The target is a pentapeptide repeat-containing protein from Cyanophyceae.

Target sequence: MVWRITTDELLERYKAGERNFNGIELIRIVGEMGERDGVDGQITGLEGGDLRSINLRGANLEKVDLSGADLTGADLFGAYLDEAGLRETILRDANLFSANLSNADLTGADLTKANMCHVKAVGATFIGAKIGYLQRADLAHADFRDSNVNGEGLCRKFNVIWHTTMPDGTIKEGPYCVW

Starting binder sequence: SIEEIKEKIKKLEDFLEELDKNYAEVLPKMIQKNLPPKIFVESYFHQRQILVDSIEKLKRELKAAQ

Backbone model:
């Protein structure tokens, strides 16, 4: 059984002191005055929100717009963030181990000291991002232009490299996965 | 050269062994702690397939060079 809640309910419970939302599925209210205005049907309401130290382990956050939100210290272990909007999101010290970031937009995100090991980041955008600990990740088609990660290190540590854009803008064709 | 191809194969086989060892160590710990393993498992098999394919390609090149 999956706990399905709205973004409004999540924020209300968080403000009331709740931190454990593991395994939830965020939904939008259908039939209300137009939900807006996420690009391509994103789930809105969390933009710029304070979500520090929230437990979202294994949560379904597909297509959620978290742009500008503060997720410092959040636990996102194994979370589904496919196609999520994470522009300018603060993810310092967050646990993203084995999270799915495929096609997510992390442009300008601050992932300093975040655990990004084993993430699936196929097609994700990290343009201008501050990158955390990244090993054994799937980086096929990911874009790291202008990010602070070391390009040589990115191409090692068992990261999958396949049409991956490096911080300097060059593209590594791959596929390869080496230490 | 033939020797360079052999060396690359050995290096990739060592990488594959290390990948398998890491998987065997981490997965039981995730299960014990009731942590969601799906993406970790998918990532492992994807990484593994790339290594296997690279090894097979080099072995075919070695055979053709002999």
């Amino acid at each position: 059984m999956v706990w399905r809640i709205t973004t409004d309910e999540l924020l209300e419970r968080y403000k009331a002191g709740e931190r454990n939302f593991n395994g939830i599925e965020l939904i939008r209210i259908v039939g209300e005055m137009g939900e807006r205005d996420g690009v391509d049907g994103q789930i809105t309401g969390l933009e710029g929100g304070d979500l520090r130290s929230i437990n979202l382990r294994g949560a379904n956050l597909e297509k959620v717009d978290l742009s500008g939100a503060d997720l410092t210290g959040a636990d996102l272990f194994g979370a589904y963030l496919d196609e999520a909007g994470l522009r300018e999101t603060i993810l310092r010290d967050a646990n993203l181990f084995s999270a799915n970031l495929s096609n997510a937009d992390l442009t300008g995100a601050d992932l300093t000291k975040a655990n990004m090991c084993h993430v699936k980041a196929v097609g994700a955008t990290f343009i201008g991002a501050k990158i955390g600990y990244l090993q054994r990740a799937d980086l096929a088609h990911a874009d790291f232009r202008d990010s602070n990660v070391n390009g040589e290190g990115l191409c090692r540590k068992f990261n999958v490299i396949w049409h991956t854009t490096m911080p300097d803008g060059t593209i590594k064709e791959g596929p390869y996965c080496v230490w | 050269s033939i020797e360079e191809i052999k060396e690359k194969i050995k290096k990739l086989e060592d990488f594959l062994e290390e990948l398998d060892k890491n998987y065997a160590e981490v997965l039981p710990k995730m299960i014990q702690k009731n942590l969601p393993p799906k993406i970790f498992v998918e990532s492992y098999f994807h990484q593994r397939q790339i290594l296997v394919d690279s090894i097979e390609k080099l072995k075919r090149e070695l055979k053709a060079a002999q």

All structures and binding effects here come from computed models of the complex and their scoring, not from measurement.

## Round 1: p.Lys38Tyr

Binder Lys38, in helix 2, only grazes target Tyr80. With tyrosine in its place, the design scores below the starting sequence, which remains the incumbent. The variant cannot be placed reliably on the target, and so faint an original contact does not explain the loss.

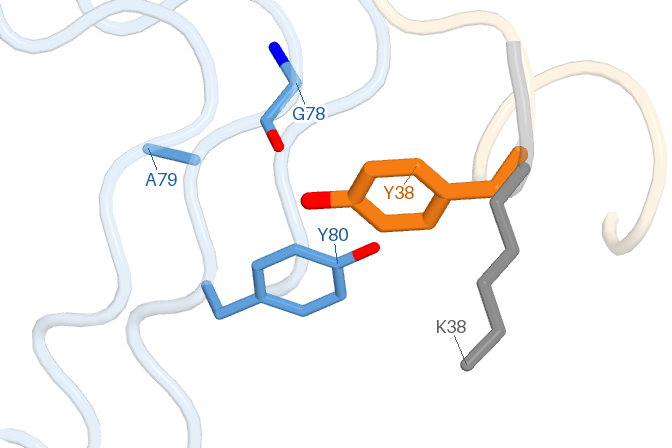
The p.Lys38Tyr variant is overlaid on the earlier pose near target Gly78, Ala79 and Tyr80, with the old side chain gray, the new one orange and target residues blue. The close-ups each come from a single predicted structure, whose polar contacts are dashed; the description keeps to bonds found in a majority of the models.

## Round 2: p.Ile39Arg and p.Phe40Ala

In helix 2, binder Ile39 rests against target Gly78, Tyr80, Ser98, Ala99 and Asn100. Its neighbor Phe40 contacts target Phe97 and His118 and makes a backbone hydrogen bond to Ser98. The predicted effect of the pair is negative, and neither is kept. No dependable binding mode emerges. Adding a charge and removing a ring plausibly spoils this packing, though the two effects cannot be separated.

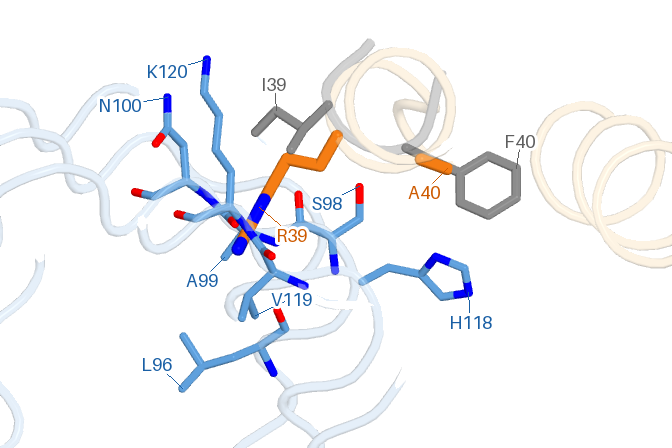
The p.Ile39Arg and p.Phe40Ala variant is overlaid on the earlier pose near target Ser98, Asn100 and His118.

## Round 3: p.Gln47Lys

Binder Gln47, in helix 2, hydrogen-bonds to the backbone of target Arg136 and lies against Arg136, Val160 and Cys177. Lysine is predicted to be damaging and is dropped. The variant's position is uncertain, but a positive charge may be unwelcome so near the target's arginine.

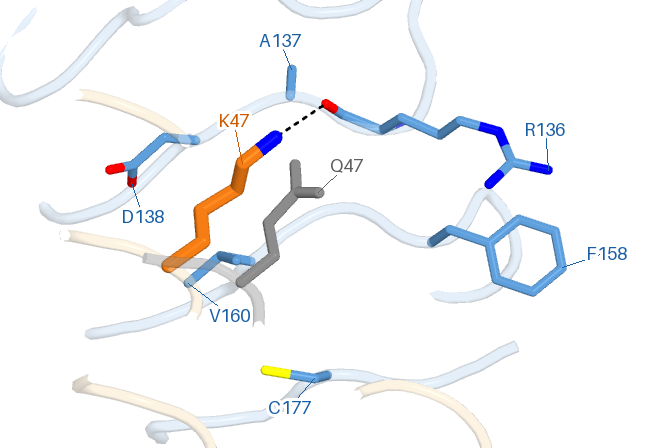
The p.Gln47Lys site is shown with target Arg136, Asp138, Val160 and Cys177.

## Round 4: p.Leu35Glu

Binder Leu35 sits in the loop between the helices, against target Arg57 and Phe77. Glutamate is predicted to stabilize the complex greatly, and this design becomes the incumbent.

Glu35 forms a salt bridge with target Arg57 while still touching Phe77. The likely advantage is that its carboxylate complements the arginine while its methylene groups preserve packing on the ring. The wider interface also shifts. Binder Leu12 gains contact with target Pro175, binder Phe15 reaches target Val160, and binder Asn22 hydrogen-bonds to target His118. Meanwhile binder Ile39 loses target Ser98, binder Ile50 loses target Tyr176, and binder Gln47 gives up its hydrogen bond.

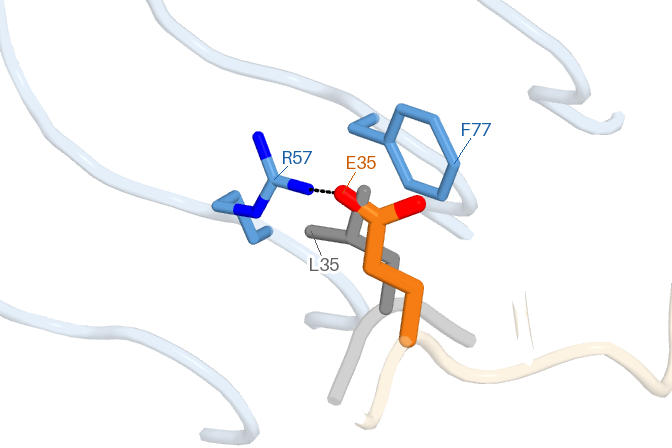
The p.Leu35Glu site is shown with target Arg57 and Phe77.

## Round 5: p.Gln47Lys

This substitution returns on the Glu35 background, where binder Gln47 lies against target Asp138 and Val160. The variant scores far below the incumbent and is discarded. Again the models settle on no reliable arrangement. Even with an aspartate nearby, lysine seems a poor substitute for a neutral amide.

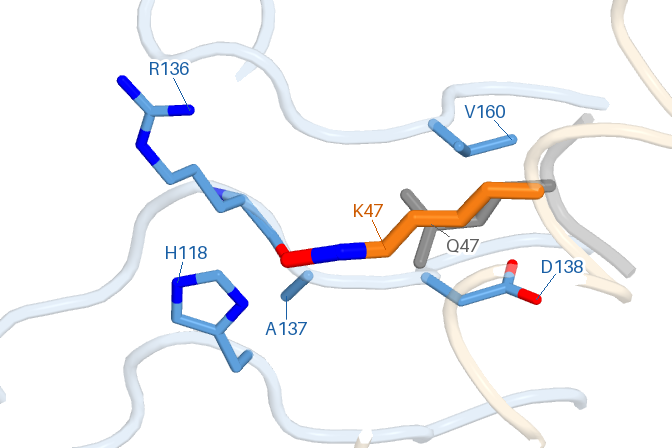
The p.Gln47Lys site is shown with target Arg136, Asp138 and Val160.

## Round 6: p.His46Gln

Binder His46, in helix 2, hydrogen-bonds to target Asp138. Glutamine is predicted to destabilize the complex severely, so histidine stays. The variant has no trustworthy placement. Glutamine can also donate a hydrogen bond, which suggests that the ring's shape or geometry matters here.

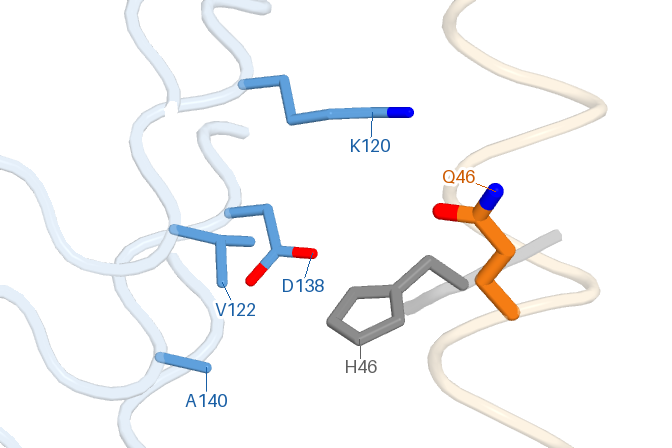
The p.His46Gln site is shown with target Lys120, Val122, Asp138 and Ala140.

## Round 7: p.Glu42Ala

Binder Glu42, in helix 2, just brushes target Lys120. The predicted effect of alanine is strongly negative, and the incumbent stands. How the variant would bind is unclear. Lost attraction to the lysine may contribute, but that marginal contact hardly accounts for the size of the drop.

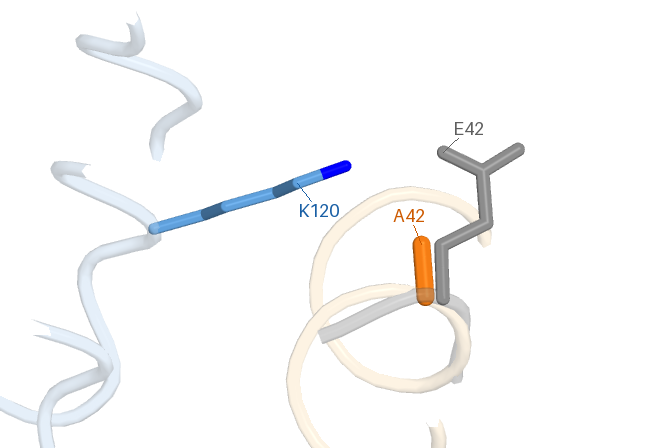
The p.Glu42Ala variant is overlaid on the earlier pose beside target Lys120.

## Round 8: p.Ile39Leu

In the incumbent, binder Ile39 nestles against target Gly78, Tyr80, Ala99 and Asn100. Leucine scores far below isoleucine and is not adopted. Leu39 keeps Gly78, Tyr80 and Asn100 but misses Ala99, and binder Ser43 loses contact with target Lys120. Because the two side chains are isomers, the site probably selects for shape as well as hydrophobicity.

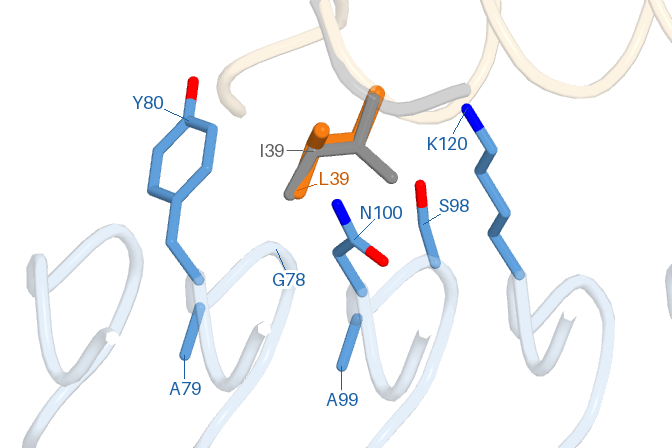
The p.Ile39Leu site is shown with target Gly78, Tyr80, Ala99, Asn100 and Lys120.

## Round 9: p.Ser54Lys

Binder Ser54, farther along helix 2, touches target Pro175. Lysine is predicted to be highly damaging and is set aside. No convincing complex is modelled, and the original contact does not reveal why a long, positive side chain fares so poorly.

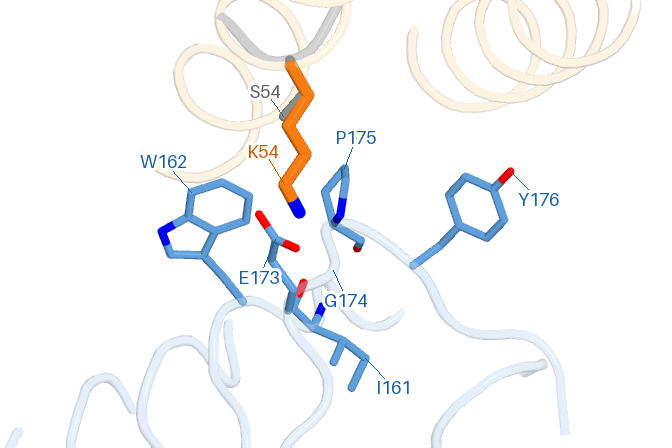
The p.Ser54Lys variant is overlaid on the earlier pose near target Trp162, Glu173 and Pro175.

## Round 10: p.Glu18Ala

Binder Glu18, in helix 1, forms a salt bridge with target Arg136 and leans on Phe158. The alanine variant falls far below the incumbent in score and goes no further. Its placement is unresolved, but alanine has neither the charge to pair with the arginine nor much reach toward the ring, which probably explains the loss.

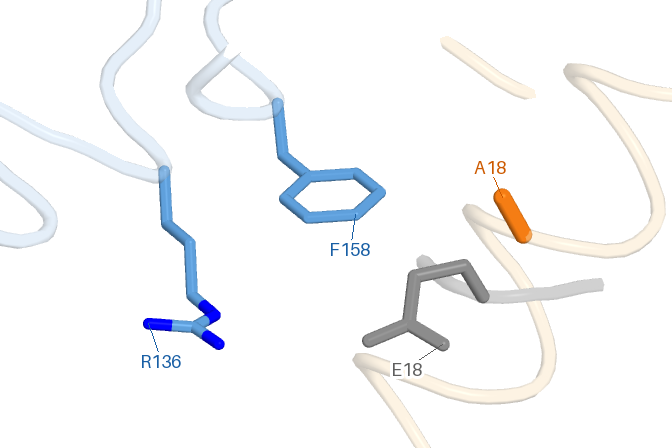
The p.Glu18Ala site is shown with target Arg136 and Phe158.

## Round 11: p.Val26Met and p.Gln47Met

Binder Val26, in helix 1, lightly touches target Phe97 and His118, while binder Gln47 contacts target Asp138 and Val160. Together the methionines are predicted to destabilize the complex markedly, and both are dropped. The models give no firm pose, and neither substitution can be blamed alone. The result is consistent with position 47 preferring a neutral polar side chain, which neither lysine nor methionine supplies.

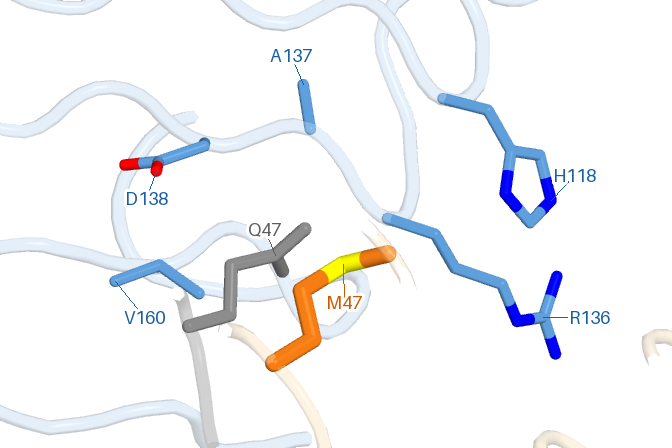
The p.Gln47Met site is shown with target His118, Arg136, Asp138 and Val160.

## Round 12: p.Phe15Val and p.Ile39Ser

Binder Phe15, in helix 1, meets a hydrophobic patch of target Phe158, Val160 and Tyr176. Binder Ile39 covers target Gly78, Tyr80, Ala99 and Asn100. This pair has a large negative predicted effect, leaving the incumbent unchanged. The variant cannot be positioned with confidence. Both substitutions shrink side chains and probably remove packing, in unknown shares.

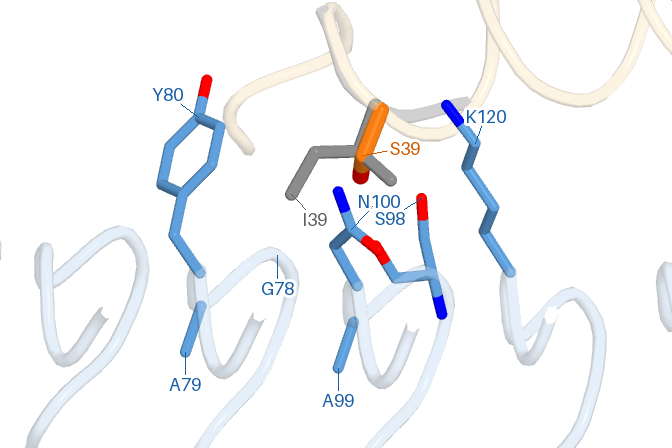
The p.Ile39Ser site is overlaid on the earlier pose near target Gly78, Tyr80, Ala99 and Asn100.

## Round 13: p.Ile39Met

Methionine now replaces binder Ile39 at the same patch of target Gly78, Tyr80, Ala99 and Asn100. It scores far below the incumbent, so isoleucine is retained. No reliable pose results. Like leucine, methionine is hydrophobic but lacks a branch next to the backbone, which supports the inference that isoleucine's shape matters.

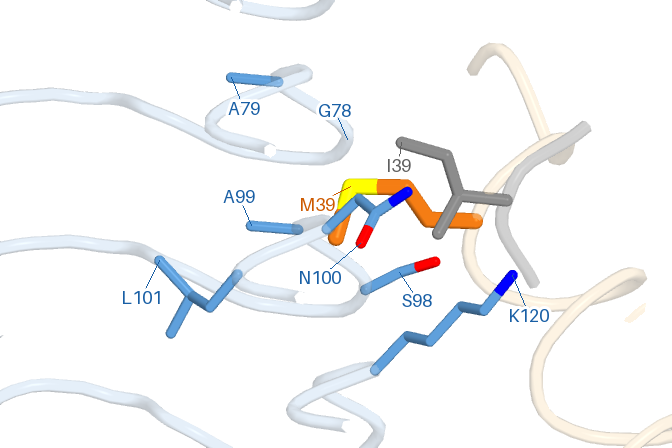
The p.Ile39Met variant is overlaid on the earlier pose near target Gly78, Ser98, Ala99 and Asn100.

## Round 14: p.Ser1Asn and p.Ser54Glu

Binder Ser1, at the N-terminus, has no consistent target contact, and binder Ser54 touches target Pro175. The combination is predicted to be advantageous, and both substitutions enter the incumbent. Asn1 likewise makes no steady contact, while Glu54 keeps the one with Pro175. Given the lysine result, position 54 may suit a negative charge better than a positive one. However, the contacts do not explain the gain, and neither substitution is tested alone.

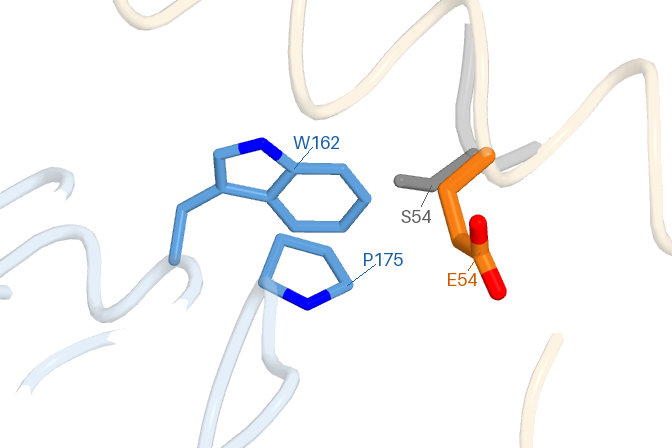
The p.Ser54Glu site is shown with target Trp162 and Pro175.

## Round 15: p.Leu12Tyr

Binder Leu12, in helix 1, lies against target Pro175 and Tyr176. With tyrosine, the design scores below the incumbent, and leucine stays. Tyr12 touches the same residues, so its extra bulk brings no new partner. The rigid ring may fit less well, though the contacts alone do not show this.

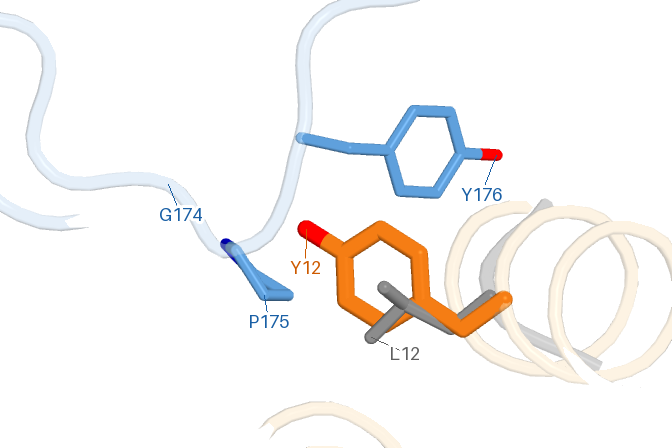
The p.Leu12Tyr site is shown with target Gly174, Pro175 and Tyr176.

## Round 16: p.Pro37His

Binder Pro37, in the connecting loop, makes no lasting contact with the target. The predicted effect of histidine is positive, and the variant becomes the incumbent. His37 has no steady partner either, but binder Met30, Pro36 and Phe40 gain packing against target Phe97, Gly78 and Ser98, respectively. Removing proline's backbone constraint may let these neighbors settle closer.

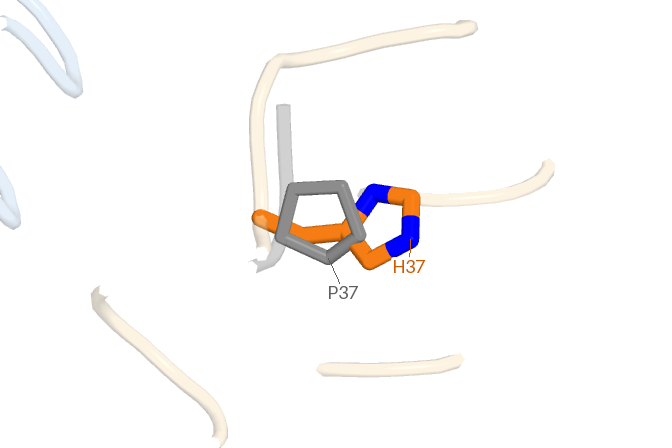
The p.Pro37His site is shown with no target residue close enough to be drawn.

## The best design and what the target wants

The best design carries p.Ser1Asn, p.Leu35Glu, p.Pro37His and p.Ser54Glu. It scores far above the start, and its interface is predicted with confidence.

Final binder sequence: NIEEIKEKIKKLEDFLEELDKNYAEVLPKMIQKNEPHKIFVESYFHQRQILVDEIEKLKRELKAAQ

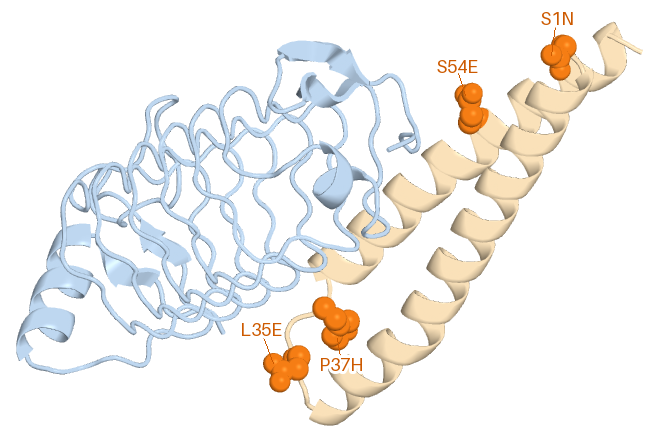
The whole final complex shows the target in pale blue, the binder in pale orange and the substituted side chains as orange spheres.

The predictions favor glutamates at binder positions 35 and 18, each pairing with a target arginine (Arg57 and Arg136, respectively) while resting against a phenylalanine. Around target Asp138, they favor histidine at binder position 46 and glutamine at 47.

Hydrophobic packing carries much of the remaining modelled interface. Binder position 39 prefers isoleucine against target Gly78, Tyr80, Ala99 and Asn100, and position 12 prefers leucine to tyrosine against target Pro175 and Tyr176. Binder Phe15 and Ile50 cover the region around target Val160, while binder Met30, Pro36 and Phe40 span target Phe77, Gly78, Phe97, Ser98 and His118, although none of these is varied alone. Histidine is favored over proline at binder position 37, apparently indirectly, and Glu54 is supported only together with Asn1.

The predictions argue against lysine at binder positions 47 and 54, alanine in place of Glu18, and even conservative replacements of Ile39. Light contact is no guarantee that a position is free to change, since replacing binder Lys38 or Glu42 is also predicted to weaken binding.